Scientist: The target is a nuclear transport factor 2 family protein from Alkalibacillus.

Target sequence: MNIVCEESCGNAPRKALLRDFSIALTSGDVDAFQDLAVDDLEWQYVGGDKIVGLDQLRHTIQSKGEDNIQELRLENIITHGKTAAVDGVIHYENETYMFCDVYEFNRADKNGKVTKVKSYLIPVPS

Starting nanobody, numbered sequentially along the chain: QVQLVETGGGLVQPGGSLRLSCTASGFTVIGFTMTWYRQAPGKQRELVAVIAVVYNYKNYTDSVRGRFTISRDNTKNMVYLQMNSLKPEDTAVYYCNVGNSDSWGQGTQVTVSS

All structures and effects on binding here are computational predictions, not measurements.

In the binder, CDR1 Gly31 hydrogen-bonds backbone to backbone with target Asp49. In CDR2, Tyr55 lies against target Leu25, Thr26, Ile69 and Ile90, and Lys58 makes a backbone hydrogen bond to target Ser63. What does G31L+Y55N+K58R do to binding?

Colleague: Predicted binding increases, making this variant the current lead. Leu31 keeps the backbone bond and adds target Gly47, Asn55 touches less than tyrosine did, and Arg58 forms a salt bridge with target Asp67. The new contacts may outweigh the losses, but no single mutation can be credited.

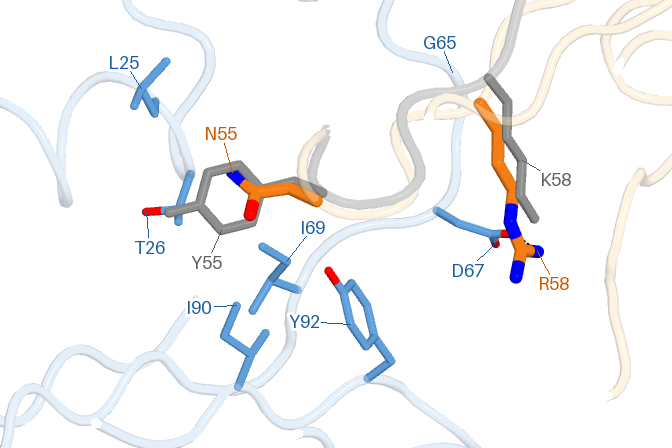
Y55N+K58R near target Leu25, Ile69 and Asp67, with old side chains gray, new ones orange and target residues blue. Each close-up shows one of several predicted models, with close polar atoms joined by dashes; the description keeps to bonds found in a majority of the models.

Scientist: Binder Phe32 rests on target Gly48 and Asp49. Would binding suffer with F32Y?

Colleague: No, it is predicted to hold steady, and the lead stays. Tyrosine covers the same residues, so its hydroxyl seems to add little.

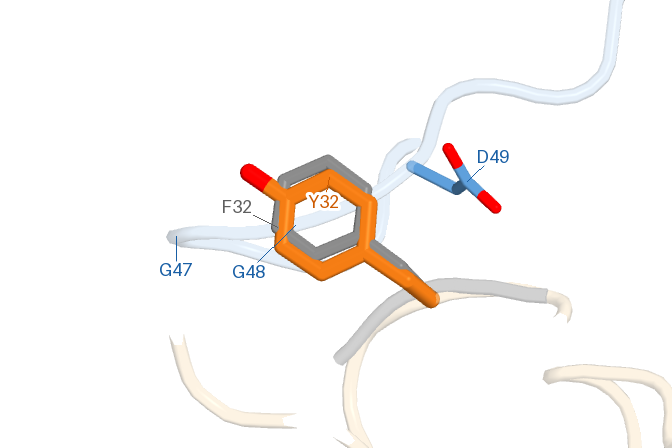
F32Y beside target Gly47, Gly48 and Asp49.

Scientist: Binder Leu31 touches target Gly47 and bonds to Asp49's backbone. Is L31T tolerated?

Colleague: No, predicted affinity falls sharply, and no reliable complex emerges. Threonine branches close to the main chain and might disturb that bond, though no contacts are available to confirm it.

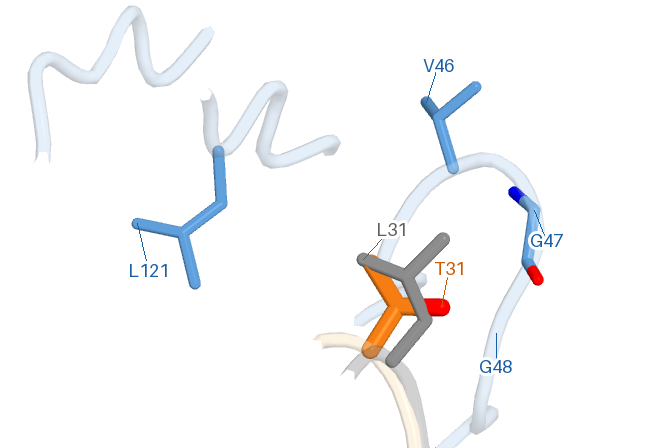
L31T near target Gly47, Gly48 and Leu121.

Scientist: Binder Arg58 pairs with target Asp67 and bonds to Gly65's backbone. How does R58H alter recognition?

Colleague: Modelled recognition becomes much worse. Histidine only grazes target Glu66 and is probably too short and too weakly charged to serve this acidic loop.

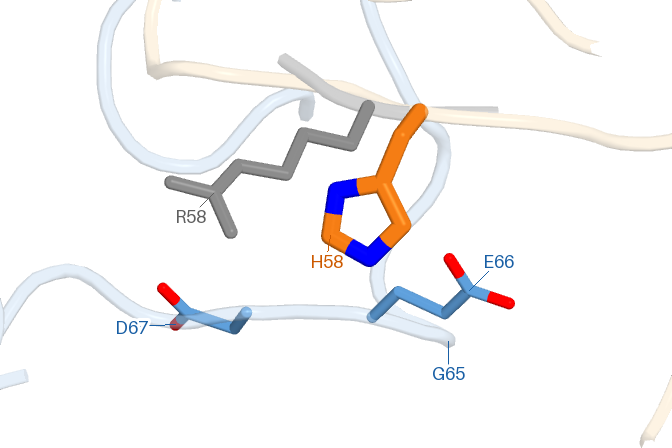
R58H by target Gly65, Glu66 and Asp67.

Scientist: Back to the binder's Phe32 ring, over target Gly48 and Asp49. What happens with F32I?

Colleague: Predicted binding drops steeply, with no dependable placement of the binder. A flat ring probably fits this glycine-rich surface better than a branched side chain does.

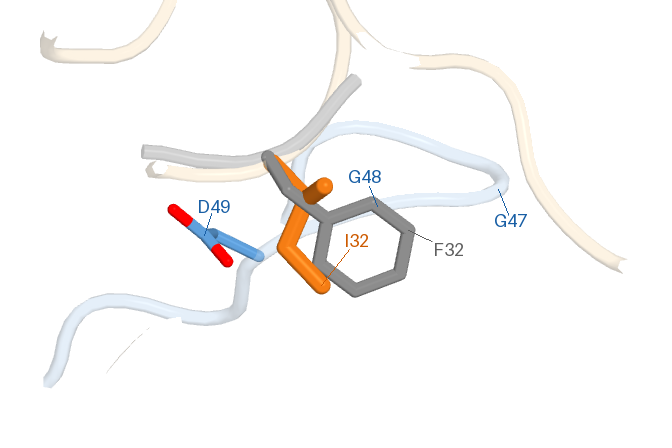
F32I with target Gly47, Gly48 and Asp49.

Scientist: Ile30, in the binder's CDR1, contacts target Pro123. Would I30E hurt binding?

Colleague: Yes, badly, according to the prediction, which finds no convincing arrangement. A charge is plausibly costly against nonpolar proline.

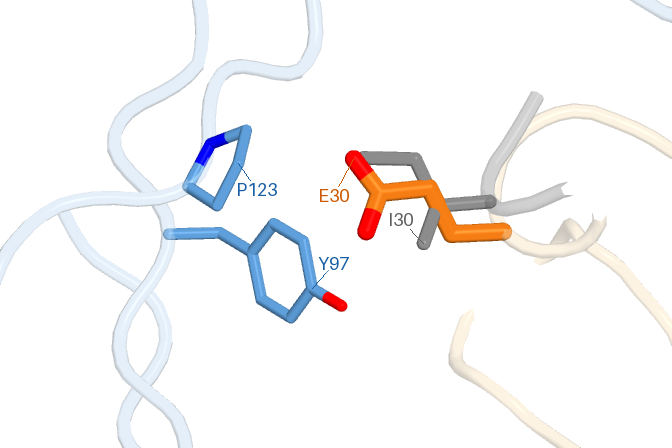
I30E near target Tyr97 and Pro123.

Scientist: Binder Val54 sits against target Tyr45, Leu57 and Thr60, while Arg58 pairs with target Asp67. Is V54Y+R58H tolerated?

Colleague: No, expected affinity falls greatly and the docking is uncertain. R58H is already damaging alone, so this says little about Tyr54.

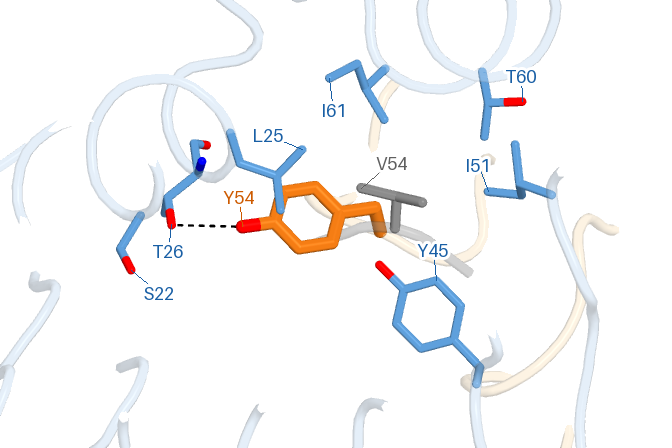
V54Y among target Leu25, Tyr45, Thr60 and Ile61.

Scientist: Binder Tyr57, in CDR2, hydrogen-bonds to the backbone of target Leu25, Thr26 and Gly28 and touches Ile61 and Lys64. How does Y57R change recognition?

Colleague: Predicted recognition improves, and this becomes the current lead. Arg57 bonds to the backbone of target Ile61, Gln62 and Gly65 and forms a salt bridge with Asp67. A long, positive hydrogen-bond donor seems well matched to the loop's carbonyls and acidic side chains.

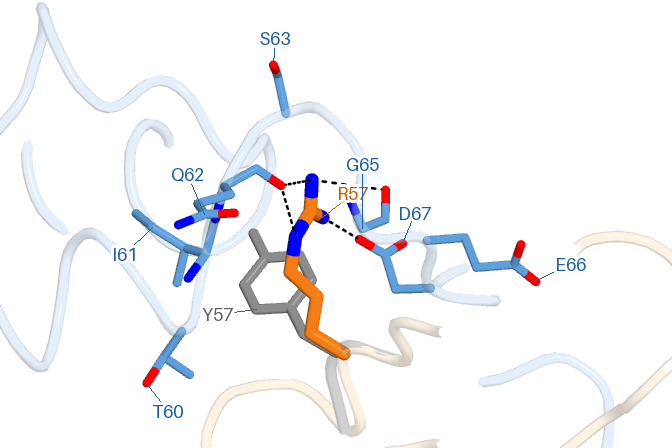
Y57R beside target Ile61, Gln62, Gly65 and Asp67.

Scientist: Binder Leu31 now touches target Gly47 and Leu121, and binder Asn59 meets target Gly65. What follows from L31G+N59V?

Colleague: Computed binding decreases greatly, leaving no trustworthy structure. Losing leucine's packing or placing valine by a polar loop could be responsible. The starting design does dock with Gly31, so glycine alone need not explain it.

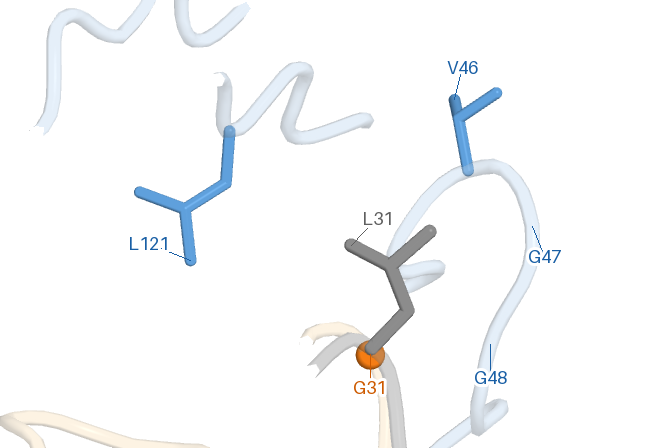
L31G near target Gly47, Gly48 and Leu121.

Scientist: Binder Phe32 covers target Gly47 through Asp49, and CDR3 Gly99 hardly reaches Asp49. Would binding suffer with F32Y+G99Y?

Colleague: No, it is predicted to improve, and both mutations enter the current lead. Tyr99 lies against Gln56 and Thr60 on a target helix, and binder Thr33 and Val50 also gain contact with Thr60. Since F32Y was neutral earlier, Tyr99 is the likelier contributor, though it is not tested alone.

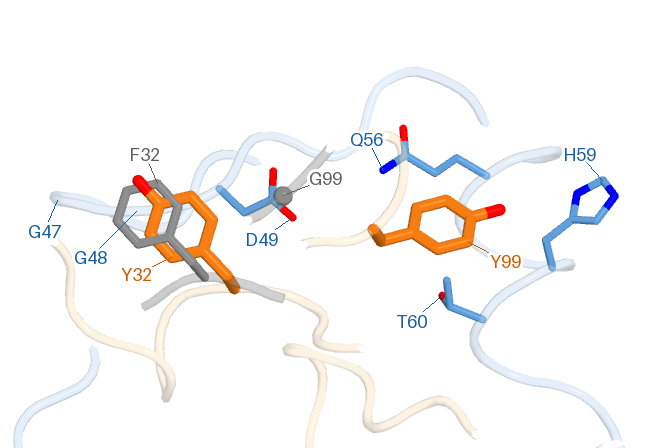
F32Y+G99Y with target Gly48, Asp49, Gln56 and Thr60.

Scientist: Binder Thr33 makes a backbone hydrogen bond to target Asp49 and touches Thr60. Binder Val54 nestles among target Leu25, Trp43, Tyr45 and Ile61. Is T33Y+V54M tolerated?

Colleague: No, the predicted loss is large, and the binder finds no credible position. Both side chains grow, so crowding is plausible, but either could be responsible.

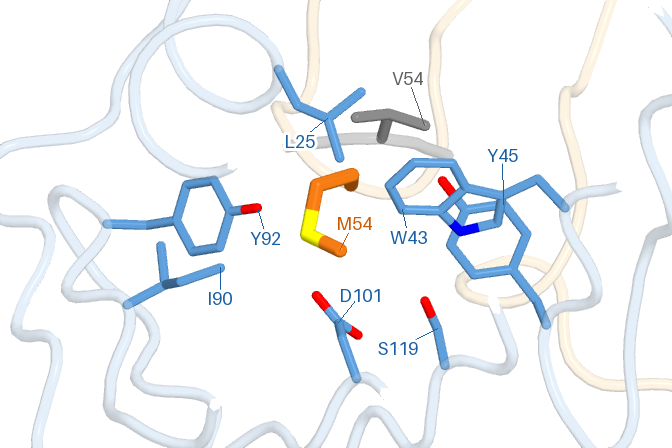
V54M near target Leu25, Trp43 and Tyr45.

Scientist: Binder Ile30 touches target Tyr97 and Pro123, while Arg57 bonds to the backbone of target Thr26, Ser27, Gln62 and Gly65 and pairs with Asp67. How does I30L+R57S affect recognition?

Colleague: It worsens greatly in the prediction. Leu30 keeps isoleucine's contacts and adds target Leu121, but Ser57 only brushes Asp67. The lost arginine network is the probable cause, although the pair doesn't isolate it.

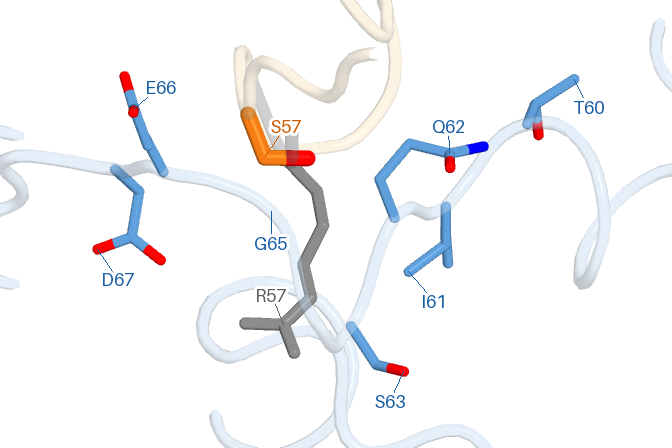
R57S by target Gln62, Gly65 and Asp67.

Scientist: What about R57Y alone, returning the binder's tyrosine where arginine holds that backbone and Asp67?

Colleague: Predicted binding decreases sharply. Tyrosine touches target Ile61 and Asp67 without the hydrogen bonds or salt bridge, suggesting that bulk cannot replace arginine's chemistry.

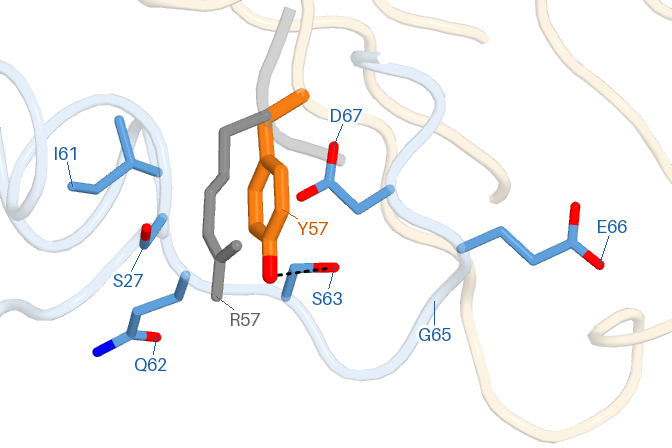
R57Y beside target Ile61, Gln62 and Asp67.

Scientist: Binder Asn55 hydrogen-bonds to target Thr26, touches Ile69 and makes a backbone bond to Tyr92. Would N55Y weaken binding?

Colleague: No, modelled binding improves, and this variant becomes the current lead. The restored ring keeps the Tyr92 bond and settles among target Leu25, Thr26, Ile69, Leu72 and Ile90. It probably fills this hydrophobic pocket better, so the first variant may have gained despite Y55N.

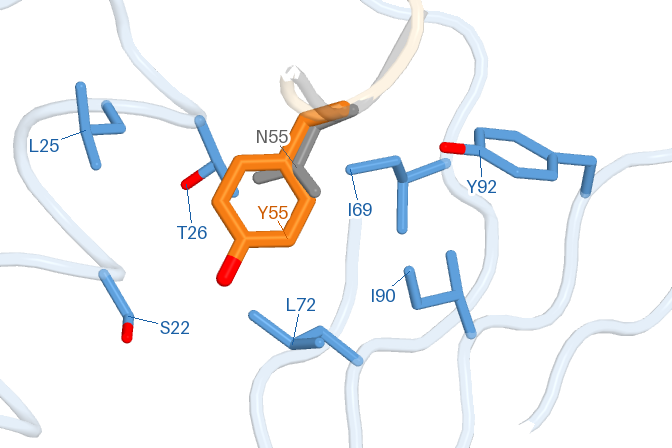
N55Y among target Leu25, Ile69, Leu72 and Ile90.

Scientist: With binder Tyr55 in that pocket, is Y55F tolerated?

Colleague: Yes, predicted affinity is about the same, and the lead keeps tyrosine. Phenylalanine retains those contacts and adds target Ser22, so the ring appears to matter more than the hydroxyl.

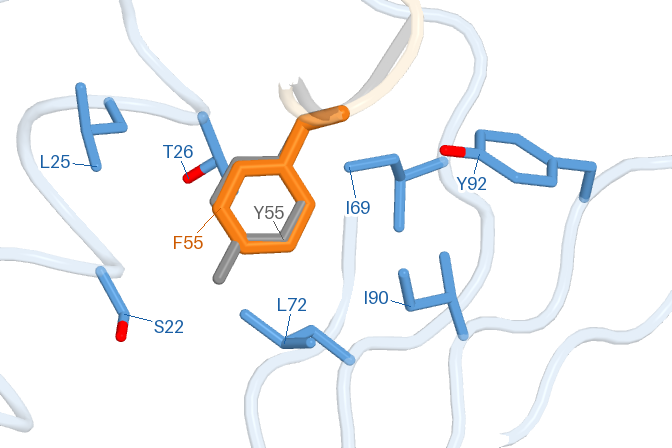
Y55F with target Ser22, Leu25, Ile69 and Ile90.

Scientist: Binder Arg57 still links the target's backbone and Asp67. How does R57D alter recognition?

Colleague: Computed recognition is far poorer. Aspartate bonds to the backbone of target Gln62 and Ser63, but the salt bridge disappears and binder Tyr55 loses its bond to target Tyr92. A short, negative side chain likely suits this acidic loop poorly.

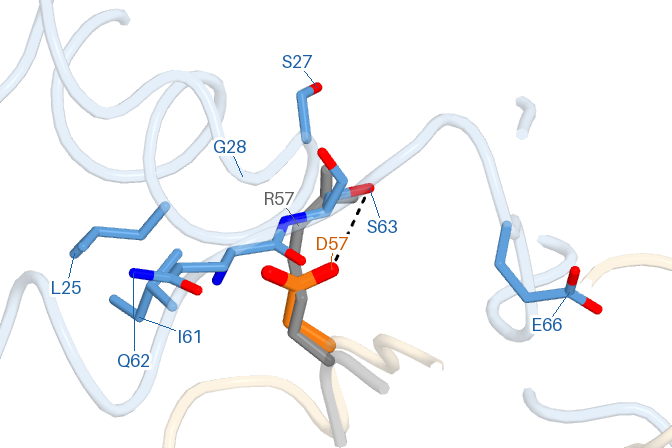
R57D near target Ile61, Gln62, Ser63 and Glu66.

Scientist: Binder Tyr32 lies over target Gly48 and Asp49. What does Y32D do to binding?

Colleague: Binding is predicted to decrease. Asp32 loses contact with Gly48 and puts a negative charge beside Asp49, so lost packing and repulsion probably both contribute.

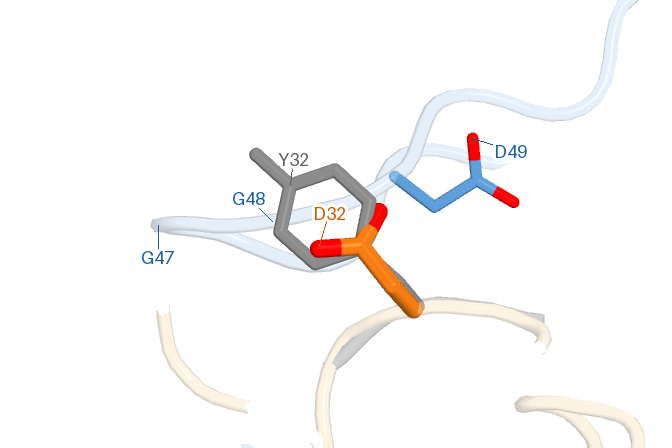
Y32D beside target Gly48 and Asp49.

Scientist: Binder Leu31 touches target Gly47, Gly48 and Leu121 and bonds to Asp49's backbone. Would binding suffer with L31Y?

Colleague: No, it is expected to hold steady, so leucine stays. Tyrosine keeps the Asp49 bond and gains a hydrogen bond to Leu121's backbone while losing Gly48, perhaps an even trade.

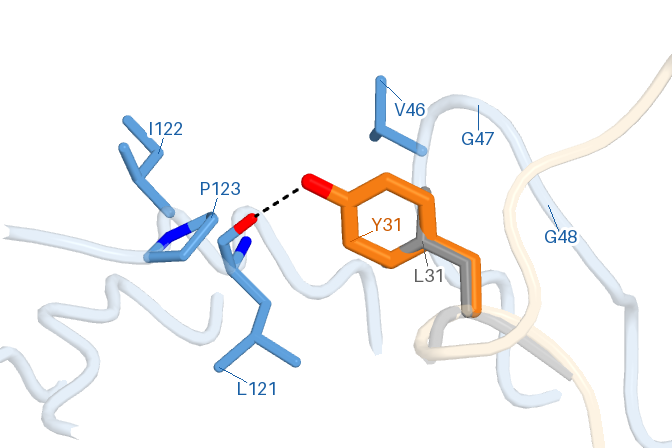
L31Y near target Gly47, Gly48 and Leu121.

Scientist: Which design comes out best overall?

Colleague: The current lead, carrying G31L+F32Y+Y57R+K58R+G99Y, with Tyr55 restored. Its predicted binding is far better than the start's, and its interface is modelled with confidence.

Final sequence: QVQLVETGGGLVQPGGSLRLSCTASGFTVILYTMTWYRQAPGKQRELVAVIAVVYNRRNYTDSVRGRFTISRDNTKNMVYLQMNSLKPEDTAVYYCNVYNSDSWGQGTQVTVSS

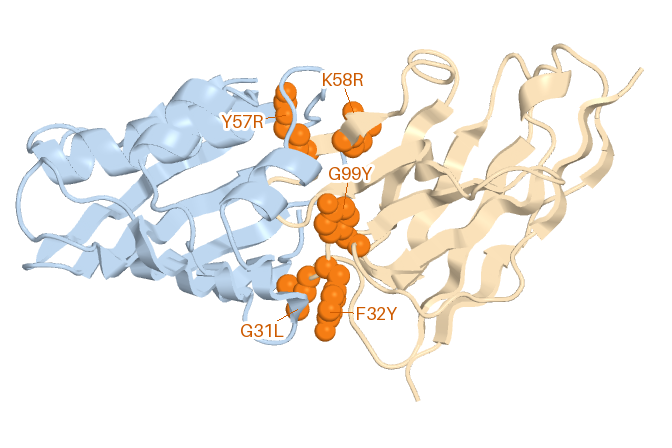
The whole final complex, with the target pale blue, the binder pale orange and side chains that differ from the start as orange spheres.

Scientist: What does this target want from a binder?

Colleague: In CDR2, the predictions favor an aromatic ring at 55 for the pocket around target Leu25, Ile69 and Ile90, and arginines at 57 and 58 for the loop bearing target Glu66 and Asp67. In CDR1, they favor a hydrophobic residue at 30 against target Pro123, leucine or tyrosine at 31 with its backbone bond to target Asp49, and phenylalanine or tyrosine at 32. CDR3 Tyr99 probably helps by covering target Gln56 and Thr60. Compact Thr33 and Val54 look worth keeping, though they were changed only alongside other mutations.

The predictions argue against acidic residues at binder positions 30, 32 and 57, threonine at 31, isoleucine at 32, histidine at 58, and giving up Arg57.